# A nanobody against a bacterial plasmid stabilization system protein

Target, the plasmid stabilization system protein: MERVSYHRLARRELNEAAQYYESESPCLGAAFLDEVEHCTQAIANFPEAAPLITETIRRRLLLRFPYALLYTIKSDRVRVLAVMNLKRRPMYWVGRE

Starting nanobody: QLQLVESGGGLVQAGGSLRLSCTASGFTITMGWFRQGPGKEREFVASISRVGGTPYYADSVKGRFTISRDNAKNTLYLQMNSLKSEDTAVYYCATSKYLPESPTDPNEFPYWGKGTRVTVSS

Co-folded model of the target and the binder:
């Protein structure tokens, strides 16, 4: 049973970021993905630790990359709604579920 | 060019164990194992991504097989326990440079190894 799932557009954002960083330097895309994985593991273990930015959506910042994971919790499962580049407008993801 | 090299196949008695390995020569996000038995179509066995949590397993192998990856070595593993004669197949490593929508669909994996043969005898 999968504890973390990605919205289709969040999956696209993840893939785009990973490809971008790997094209900039060998192993940089891998480092980005490793931090995302650490963050999703922390979220799955402690889903309510990150602050709410709406009534239902929480935001967890990455440490070494200018990105955040936006997520909700449904039925003990984590749904990642965005892999948000912090340079983008903060509400472009409204409506995702 | 991304290359996948499988190893660890061989002959084993039913009930025994084998560990398969697959080393990738470049950047990967999702890796998986597929197999093709004699006279059968290629089928999904297991897959795992660098992100996104839980591995996926075919129902026929759940509880007996464990997929894992060592990201530092860019290596995928398949621990196969409690092997049965129906597990006899050529096992293929496959990968994608993307986190796919359907991580069990062979069409989501554009890169494939040449395979390693596993034979389970009675």
């Amino acid at each position: 049973m999968e504890r973390v799932s990605y919205h289709r557009l969040a999956r696209r954002e993840l893939n785009e970021a990973a490809q971008y960083y790997e094209s900039e330097s060998p192993c940089l895309g891998a480092a980005f993905l490793d931090e995302v994985e650490h963050c999703t593991q922390a979220i799955a273990n402690f889903p309510e630790a990150a602050p709410l930015i709406t009534e239902t959506i929480r935001r967890r910042l990455l440490l070494r990359f200018p990105y955040a994971l936006l997520y909700t919790i449904k039925s003990d499962r984590v749904r990642v709604l965005a892999v948000m580049n912090l340079k983008r407008r903060p509400m472009y993801w409204v409506g995702r579920e | 060019q991304l290359q996948l090299v499988e190893s660890g196949g061989g002959l084993v008695q039913a009930g025994g164990s084998l560990r398969l390995s697959c080393t990738a020569s470049g950047f990967t996000i999702t890796m998986g194992w597929f197999r093709q038995g004699p006279g059968k179509e290629r089928e999904f066995v297991a897959s795992i991504s660098r992100v996104g949590g839980t591995p996926y397993y075919a129902d026929s192998v759940k509880g007996r097989f464990t997929i894992s990856r060592d990201n530092a070595k860019n290596t995928l593993y398949l621990q196969m326990n409690s092997l049965k004669s129906e597990d006899t197949a050529v096992y293929y490593c496959a990968t994608s440079k993307y986190l796919p929508e359907s991580p069990t669909d062979p069409n989501e994996f554009p890169y494939w190894g040449k395979g390693t043969r596993v034979t389970v005898s009675s």

The site is mostly helical. One stretch of the target presents R11, L14, N15, Q19 and E22, and another presents G29, A30, L33, V36 and the acidic D34 and E37. Target Y6 lies on a strand and E2 on a loop. The nanobody meets this surface with F27 and I29, the segment from R50 to Y56, and the segment from K97 to L99.

Residues are numbered sequentially along each chain, without an antibody numbering scheme. All structures and binding outcomes here are computational predictions, and none has been measured.

## Positions 51, 52 and 98 to 100

The first variant combines V51E and L99D. In the starting design, V51 rests against target L33, V36 and E37, while L99 lies against target Y6, R11 and L14 and makes a backbone hydrogen bond to N15. The variant is predicted to bind much more weakly, so the start remains the running best. No reliable bound arrangement emerges. Burying carboxylates in place of hydrocarbon is a likely cost, though the two mutations cannot be separated.

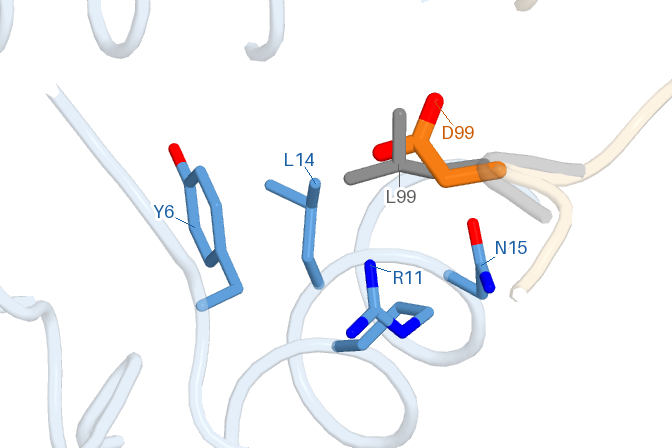
L99D, laid onto the starting design's pose, with the old side chain in gray, the new one in orange and target Y6, R11, L14 and N15 in blue. Dashes in these pictures mark polar contacts in a single prediction; the text goes by what most predictions agree on, which may be fewer bonds.

G52V and L99W replace the same leucine and a glycine whose backbone hydrogen-bonds to target E37. The predicted effect is positive, and both mutations enter the running best. V52 gives up that bond and leans on target Y6, while W99 contacts target L14 and N15. Binder R50 gains a salt bridge to target E37 and binder V51 reaches target Y6, although binder Y56 loses its bond to target E2 and binder Y98 loosens from target N15. The added packing and charge pairing plausibly outweigh the losses.

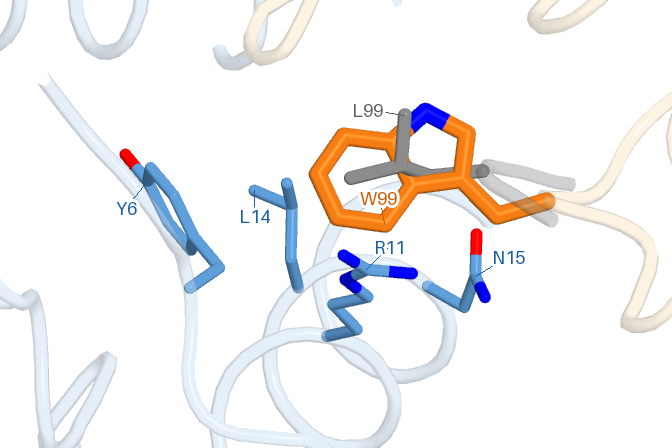
L99W beside target Y6, R11, L14 and N15.

Next come Y98L and W99I. Y98 only grazes target N15 and Q19, and W99 sits against target L14 and N15. This variant is predicted to bind more tightly and becomes the running best. L98 settles onto target N15 and Q19, while I99 keeps the tryptophan's partners and restores the backbone hydrogen bond to target N15. The smaller aliphatic pair may let the loop sit closer to the helix.

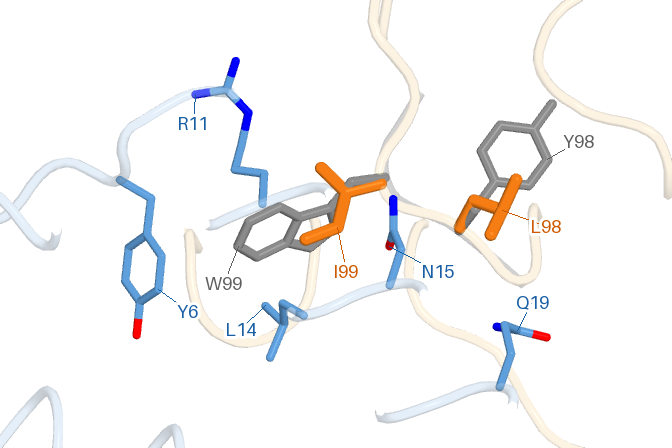
W99I and Y98L with target Y6, R11, L14, N15 and Q19.

V52Q and L98D replace a valine that now touches target Y6 and R11, and the leucine on target N15 and Q19. The predicted effect is strongly negative, and neither is kept. Q52 trades its packing for a hydrogen bond to target E2, and D98 retains only target N15. Binder F27 and I99 pick up target A18 and R11 respectively, but these gains apparently cannot repay the loss of nonpolar contact at the mutated positions.

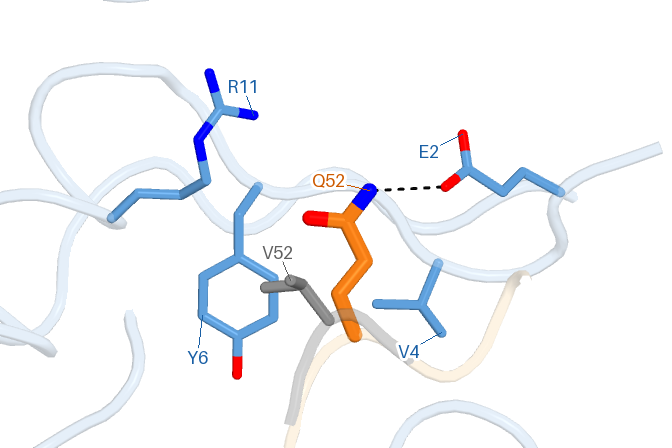
V52Q among target E2, V4, Y6 and R11.

P100L changes a proline that has no persistent contact with the target. Predicted binding is tighter, and L100 joins V52, L98 and I99 in the running best. The leucine has no lasting partner either, so the contacts do not explain the gain. An effect on the shape or flexibility of the loop is possible.

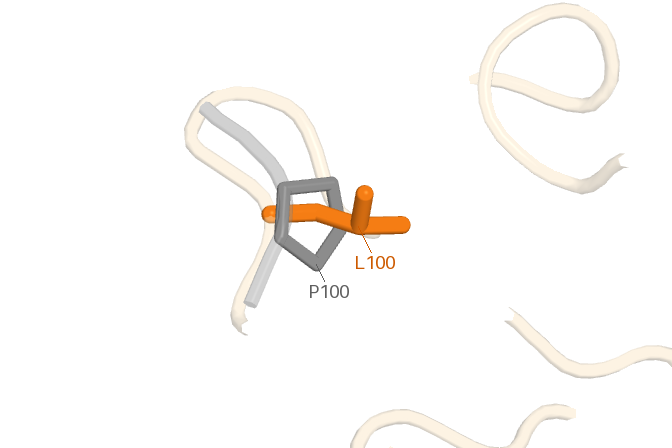
P100L, with no target residue near enough to be drawn.

## Contacts along the target's helices

R50H is paired with L98D. R50 lies against target L33 and E37 and forms salt bridges with D34 and E37, while L98 covers target N15 and Q19. The pair is predicted to bind far more weakly and is dropped. The complex cannot be modelled with confidence. Histidine is shorter than arginine and mostly neutral, so it probably cannot bridge the acids, but L98D may also contribute.

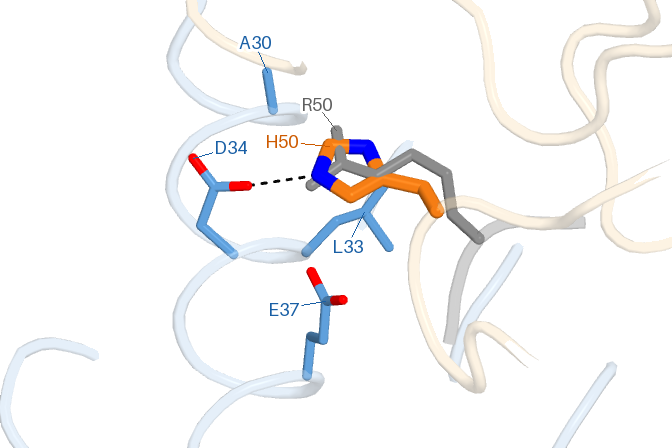
R50H facing target A30, L33, D34 and E37.

F27Y and K97T alter a ring that sits against target E22, G29, A30 and L33, and a lysine with a backbone hydrogen bond to target Q19. Their predicted effect is large and negative, leaving the running best unchanged. Y27 loses target A30, and T97 merely brushes target Q19. The added hydroxyl may displace the ring, or the branched threonine may shift the backbone out of bonding range.

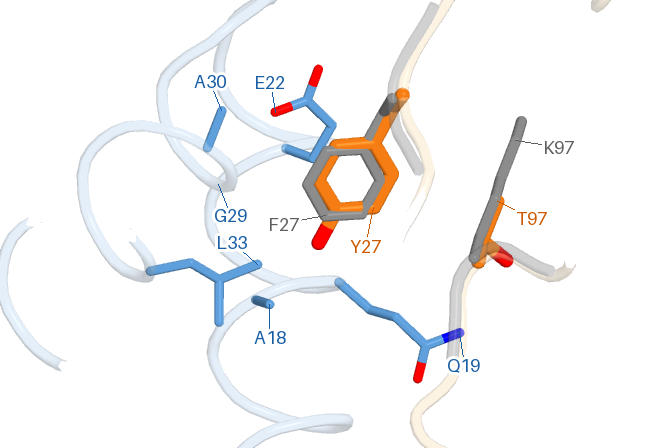
F27Y and K97T with target A18, Q19, E22, G29, A30 and L33.

V52A, on its own, trims the side chain that contacts target Y6 and R11. Binding is predicted to be much weaker, so valine stays. A52 still touches target Y6 and makes a backbone hydrogen bond to E37, but no longer reaches R11. Binder R50 loses its salt bridge to target E37, and binder V51 loses target Y6. Both contacts first appear in the variant carrying G52V, which suggests that valine helps position its neighbours as well as packing directly.

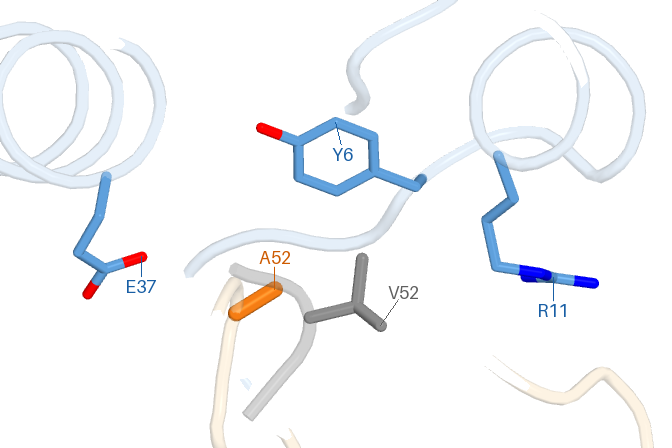
V52A near target Y6, R11 and E37.

L98Y returns tyrosine to the place where leucine meets target N15 and Q19. Predicted binding is essentially unchanged, and the running best keeps L98. The tyrosine lies against the same residues, while binder T54 loses its packing with target E2. Either side chain seems able to cover these amides, which hints that W99I matters more in its earlier pairing with Y98L.

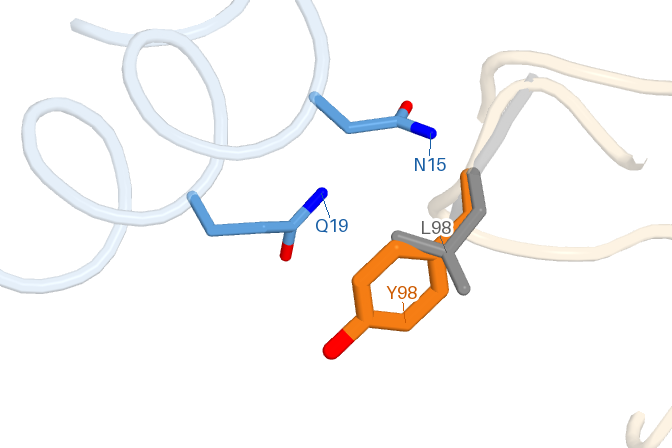
L98Y alongside target N15 and Q19.

## Around target L33 and E37

I29N and T54N replace an isoleucine resting on target L33 and a threonine that touches and hydrogen-bonds to target E2. The variant is predicted to bind much more weakly and is set aside. It has no dependable placement on the target. An amide is probably a poor partner for the target leucine, although a disturbed bond to target E2 could matter too.

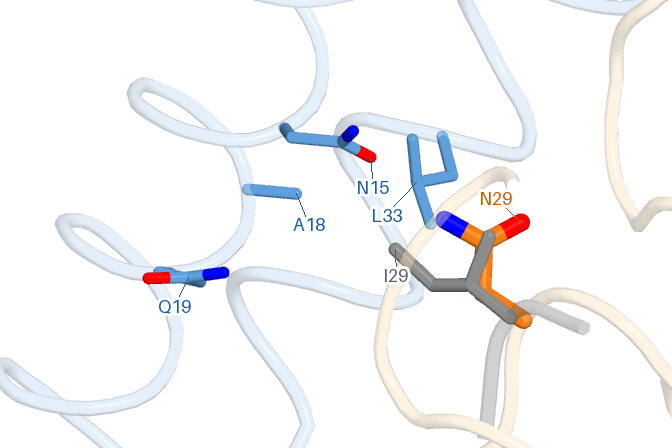
I29N with target N15, A18, Q19 and L33.

In I29V with R50P, both original residues contact target L33, and the arginine also pairs with target D34 and E37. The predicted effect is negative, and the running best stands. V29 still reaches target L33, whereas P50 only skims L33 and E37 and forms no salt bridges. Hydrogen bonds from binder T54 to target E2 and from binder N71 to target E37 also disappear. These changes point toward the proline, without isolating it.

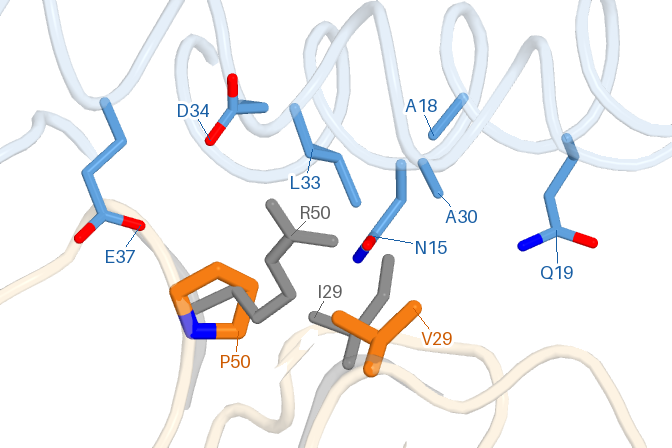
R50P and I29V with target residues including A30, L33, D34 and E37.

V51T comes with K97G. V51 nestles among target Y6, L14, L33, V36 and E37, with a backbone hydrogen bond to E37, and K97 makes its backbone bond to target Q19. Predicted binding falls sharply, so neither mutation carries forward. No convincing complex forms in the prediction. Threonine has nearly the shape of valine but would put a hydroxyl in largely nonpolar surroundings, and glycine may loosen the loop at position 97.

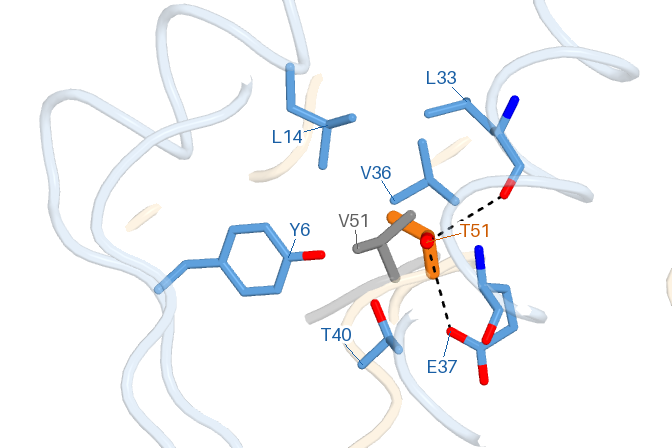
V51T surrounded by target Y6, L14, L33, V36, E37 and T40.

## Position 27 and the patch at target E22, G29 and A30

F27T and I99E change the ring on target E22, G29, A30 and L33, and the isoleucine on target R11, L14 and N15. The combination is predicted to bind far more weakly and is not kept. T27 makes only glancing contact, while E99 retains target R11, L14 and the backbone bond to N15. Binder E101 reaches target R11, but binder V51 loses target L33 and its bond to E37. Threonine is probably too small for the patch, and glutamate may sit poorly beside target L14 despite the nearby arginine.

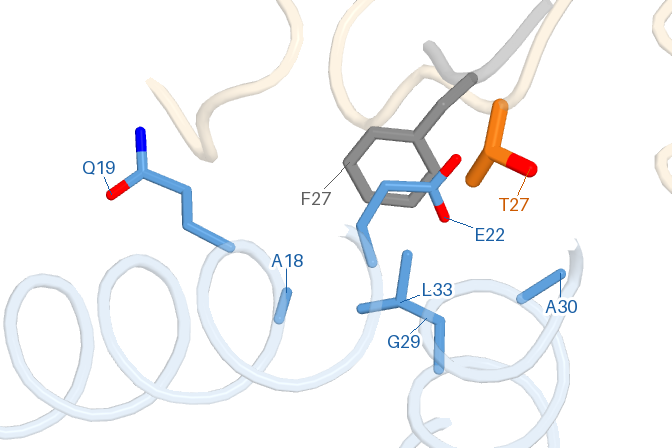
F27T opposite target A18, Q19, E22, G29, A30 and L33.

F27D alone swaps the same ring on that patch for a short acid. The predicted effect is strongly negative, and phenylalanine remains. D27 loses the ring's packing and brings its negative charge close to target E22. Binder T54, N71 and K97 also lose their hydrogen bonds to the target. Repulsion and lost nonpolar contact likely act together, with consequences across the interface.

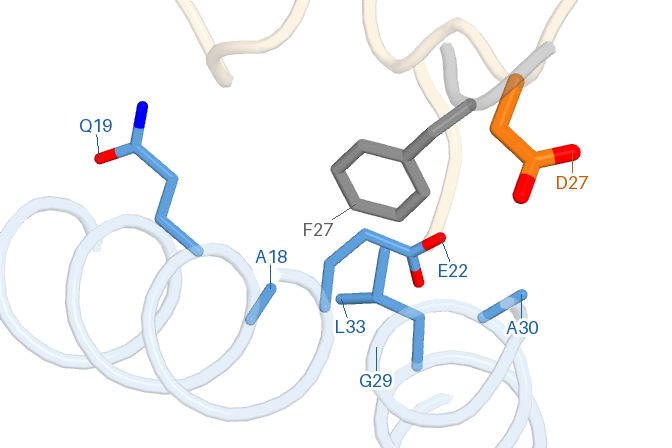
F27D with target E22 and nearby A18, Q19, G29, A30 and L33.

F27P with V52A removes that ring and shortens the valine on target Y6 and R11. Much weaker binding is predicted, and the running best holds. The bound geometry is too uncertain to assign contacts. V52A is already costly alone, and proline may add to this by covering less surface and constraining the backbone.

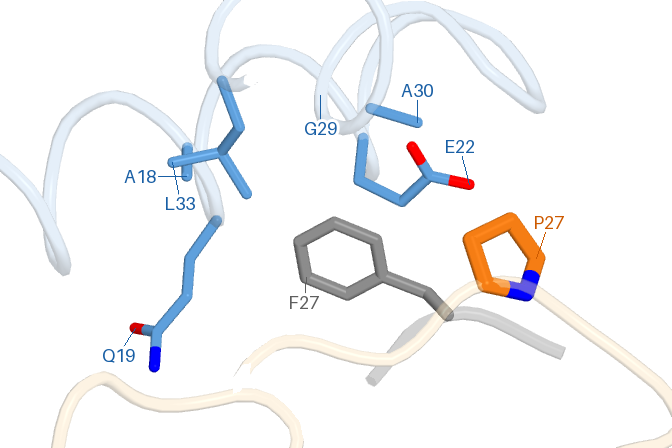
F27P beside target A18, Q19, E22, G29, A30 and L33.

F27N and I99Y put an amide in place of the ring at the target E22 patch, and a ring in place of the isoleucine on target R11, L14 and N15. The variant is predicted to bind much more weakly, so both are dropped. N27 touches only target A30, while Y99 keeps target R11, L14 and the backbone bond to N15. Binder V51 loses target L33, and binder K97 its bond to target Q19. Reduced coverage at position 27 is a plausible cause, though the tyrosine may share in it.

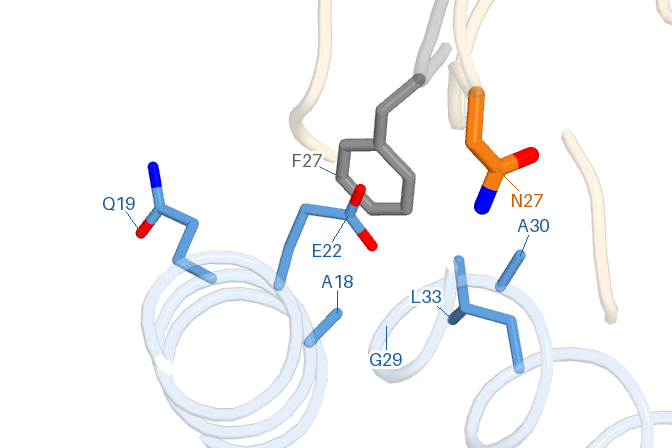
F27N near target A18, Q19, E22, G29, A30 and L33.

## The surfaces at target L14 and L33

R50Y and I99Y replace the arginine that bridges target D34 and E37, and the isoleucine on target R11, L14 and N15. The predicted effect is heavily negative, and neither is adopted. Y50 lies against target L33 and D34 and hydrogen-bonds to D34 and the A30 backbone, while Y99 extends to target Y6. Binder Y56 bonds to target E2, but binder V51 comes away from target L33 and E37. The new neutral contacts seem a poor exchange for the salt bridges and a well-seated V51.

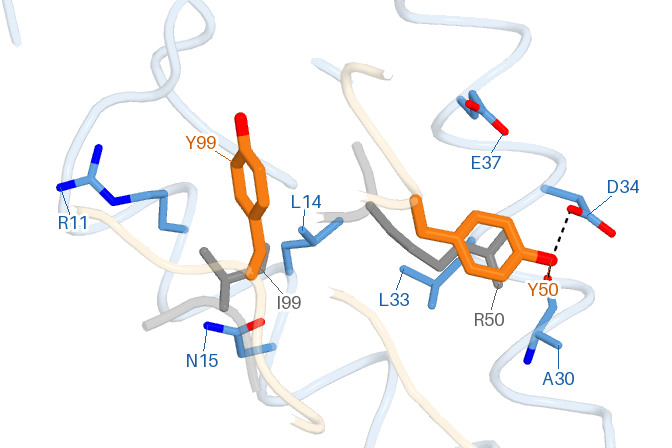
R50Y and I99Y with target R11, L14, N15, A30, L33, D34 and E37.

V52G and I99F change the valine on target Y6 and R11 and the isoleucine on target R11, L14 and N15. This pair is predicted to bind far more weakly, leaving the running best in place. G52 makes its backbone bond to target E37, and F99 contacts target Y6, R11 and L14. As with V52A, binder R50 loses target E37 and binder V51 loses target Y6. The repeated pattern suggests that removing valine is a substantial part of the cost.

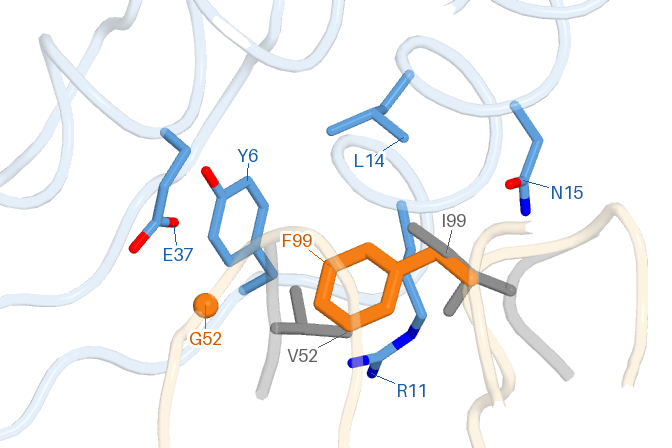
I99F and V52G among target Y6, R11, L14, N15 and E37.

I29R alone replaces the isoleucine that rests on target L33. Predicted binding is much weaker, and isoleucine is retained. The nanobody cannot be placed reliably on the target. A long, charged side chain probably does not fit where a compact hydrocarbon meets the target leucine.

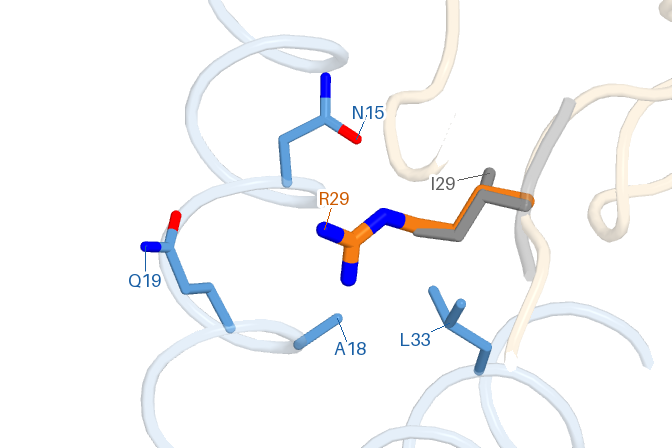
I29R beside target N15, A18, Q19 and L33.

## The whole interface

The best design overall carries G52V, Y98L, L99I and P100L. It is predicted to bind much more tightly than the start, and its interface is modelled with confidence.

Best design: QLQLVESGGGLVQAGGSLRLSCTASGFTITMGWFRQGPGKEREFVASISRVVGTPYYADSVKGRFTISRDNAKNTLYLQMNSLKSEDTAVYYCATSKLILESPTDPNEFPYWGKGTRVTVSS

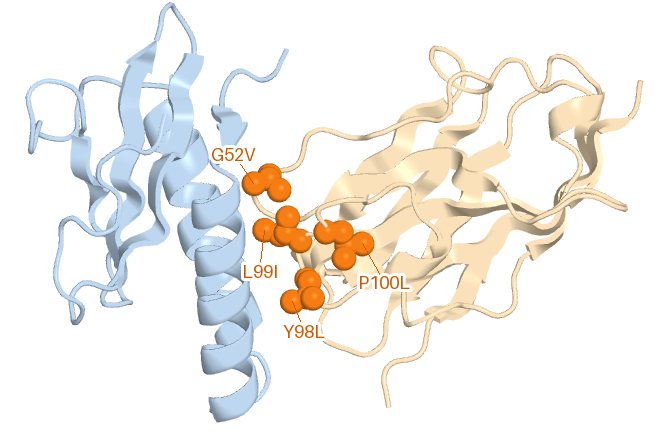
The whole final complex, with the target in pale blue, the nanobody in pale orange and the side chains that differ from the start as orange spheres.

The predictions favor a binder that covers target Y6, L14 and L33 with well-fitted nonpolar side chains and offers a positive charge to target D34 and E37. Single mutations give the clearest support for phenylalanine at 27, an aliphatic residue such as isoleucine at 29, and valine at 52. Contacts and paired mutations also support arginine at 50, valine at 51 and isoleucine at 99. Position 98 accepts leucine or tyrosine, and leucine is preferred to proline at 100 for reasons the contacts do not show. Hydrogen bonds from binder T54, N71 and the backbones of V51, K97 and I99 complete the interface.

The predictions disfavor charge at 27 or 29 and a side chain smaller than valine at 52. With less certainty, because the mutations come in pairs, they also disfavor polar residues at 27, 29, 51 and 52, acids at 98 and 99, aromatic replacements for I99, and the loss of R50 or K97. On this surface, a new hydrogen bond is not expected to make up for lost packing or a lost salt bridge.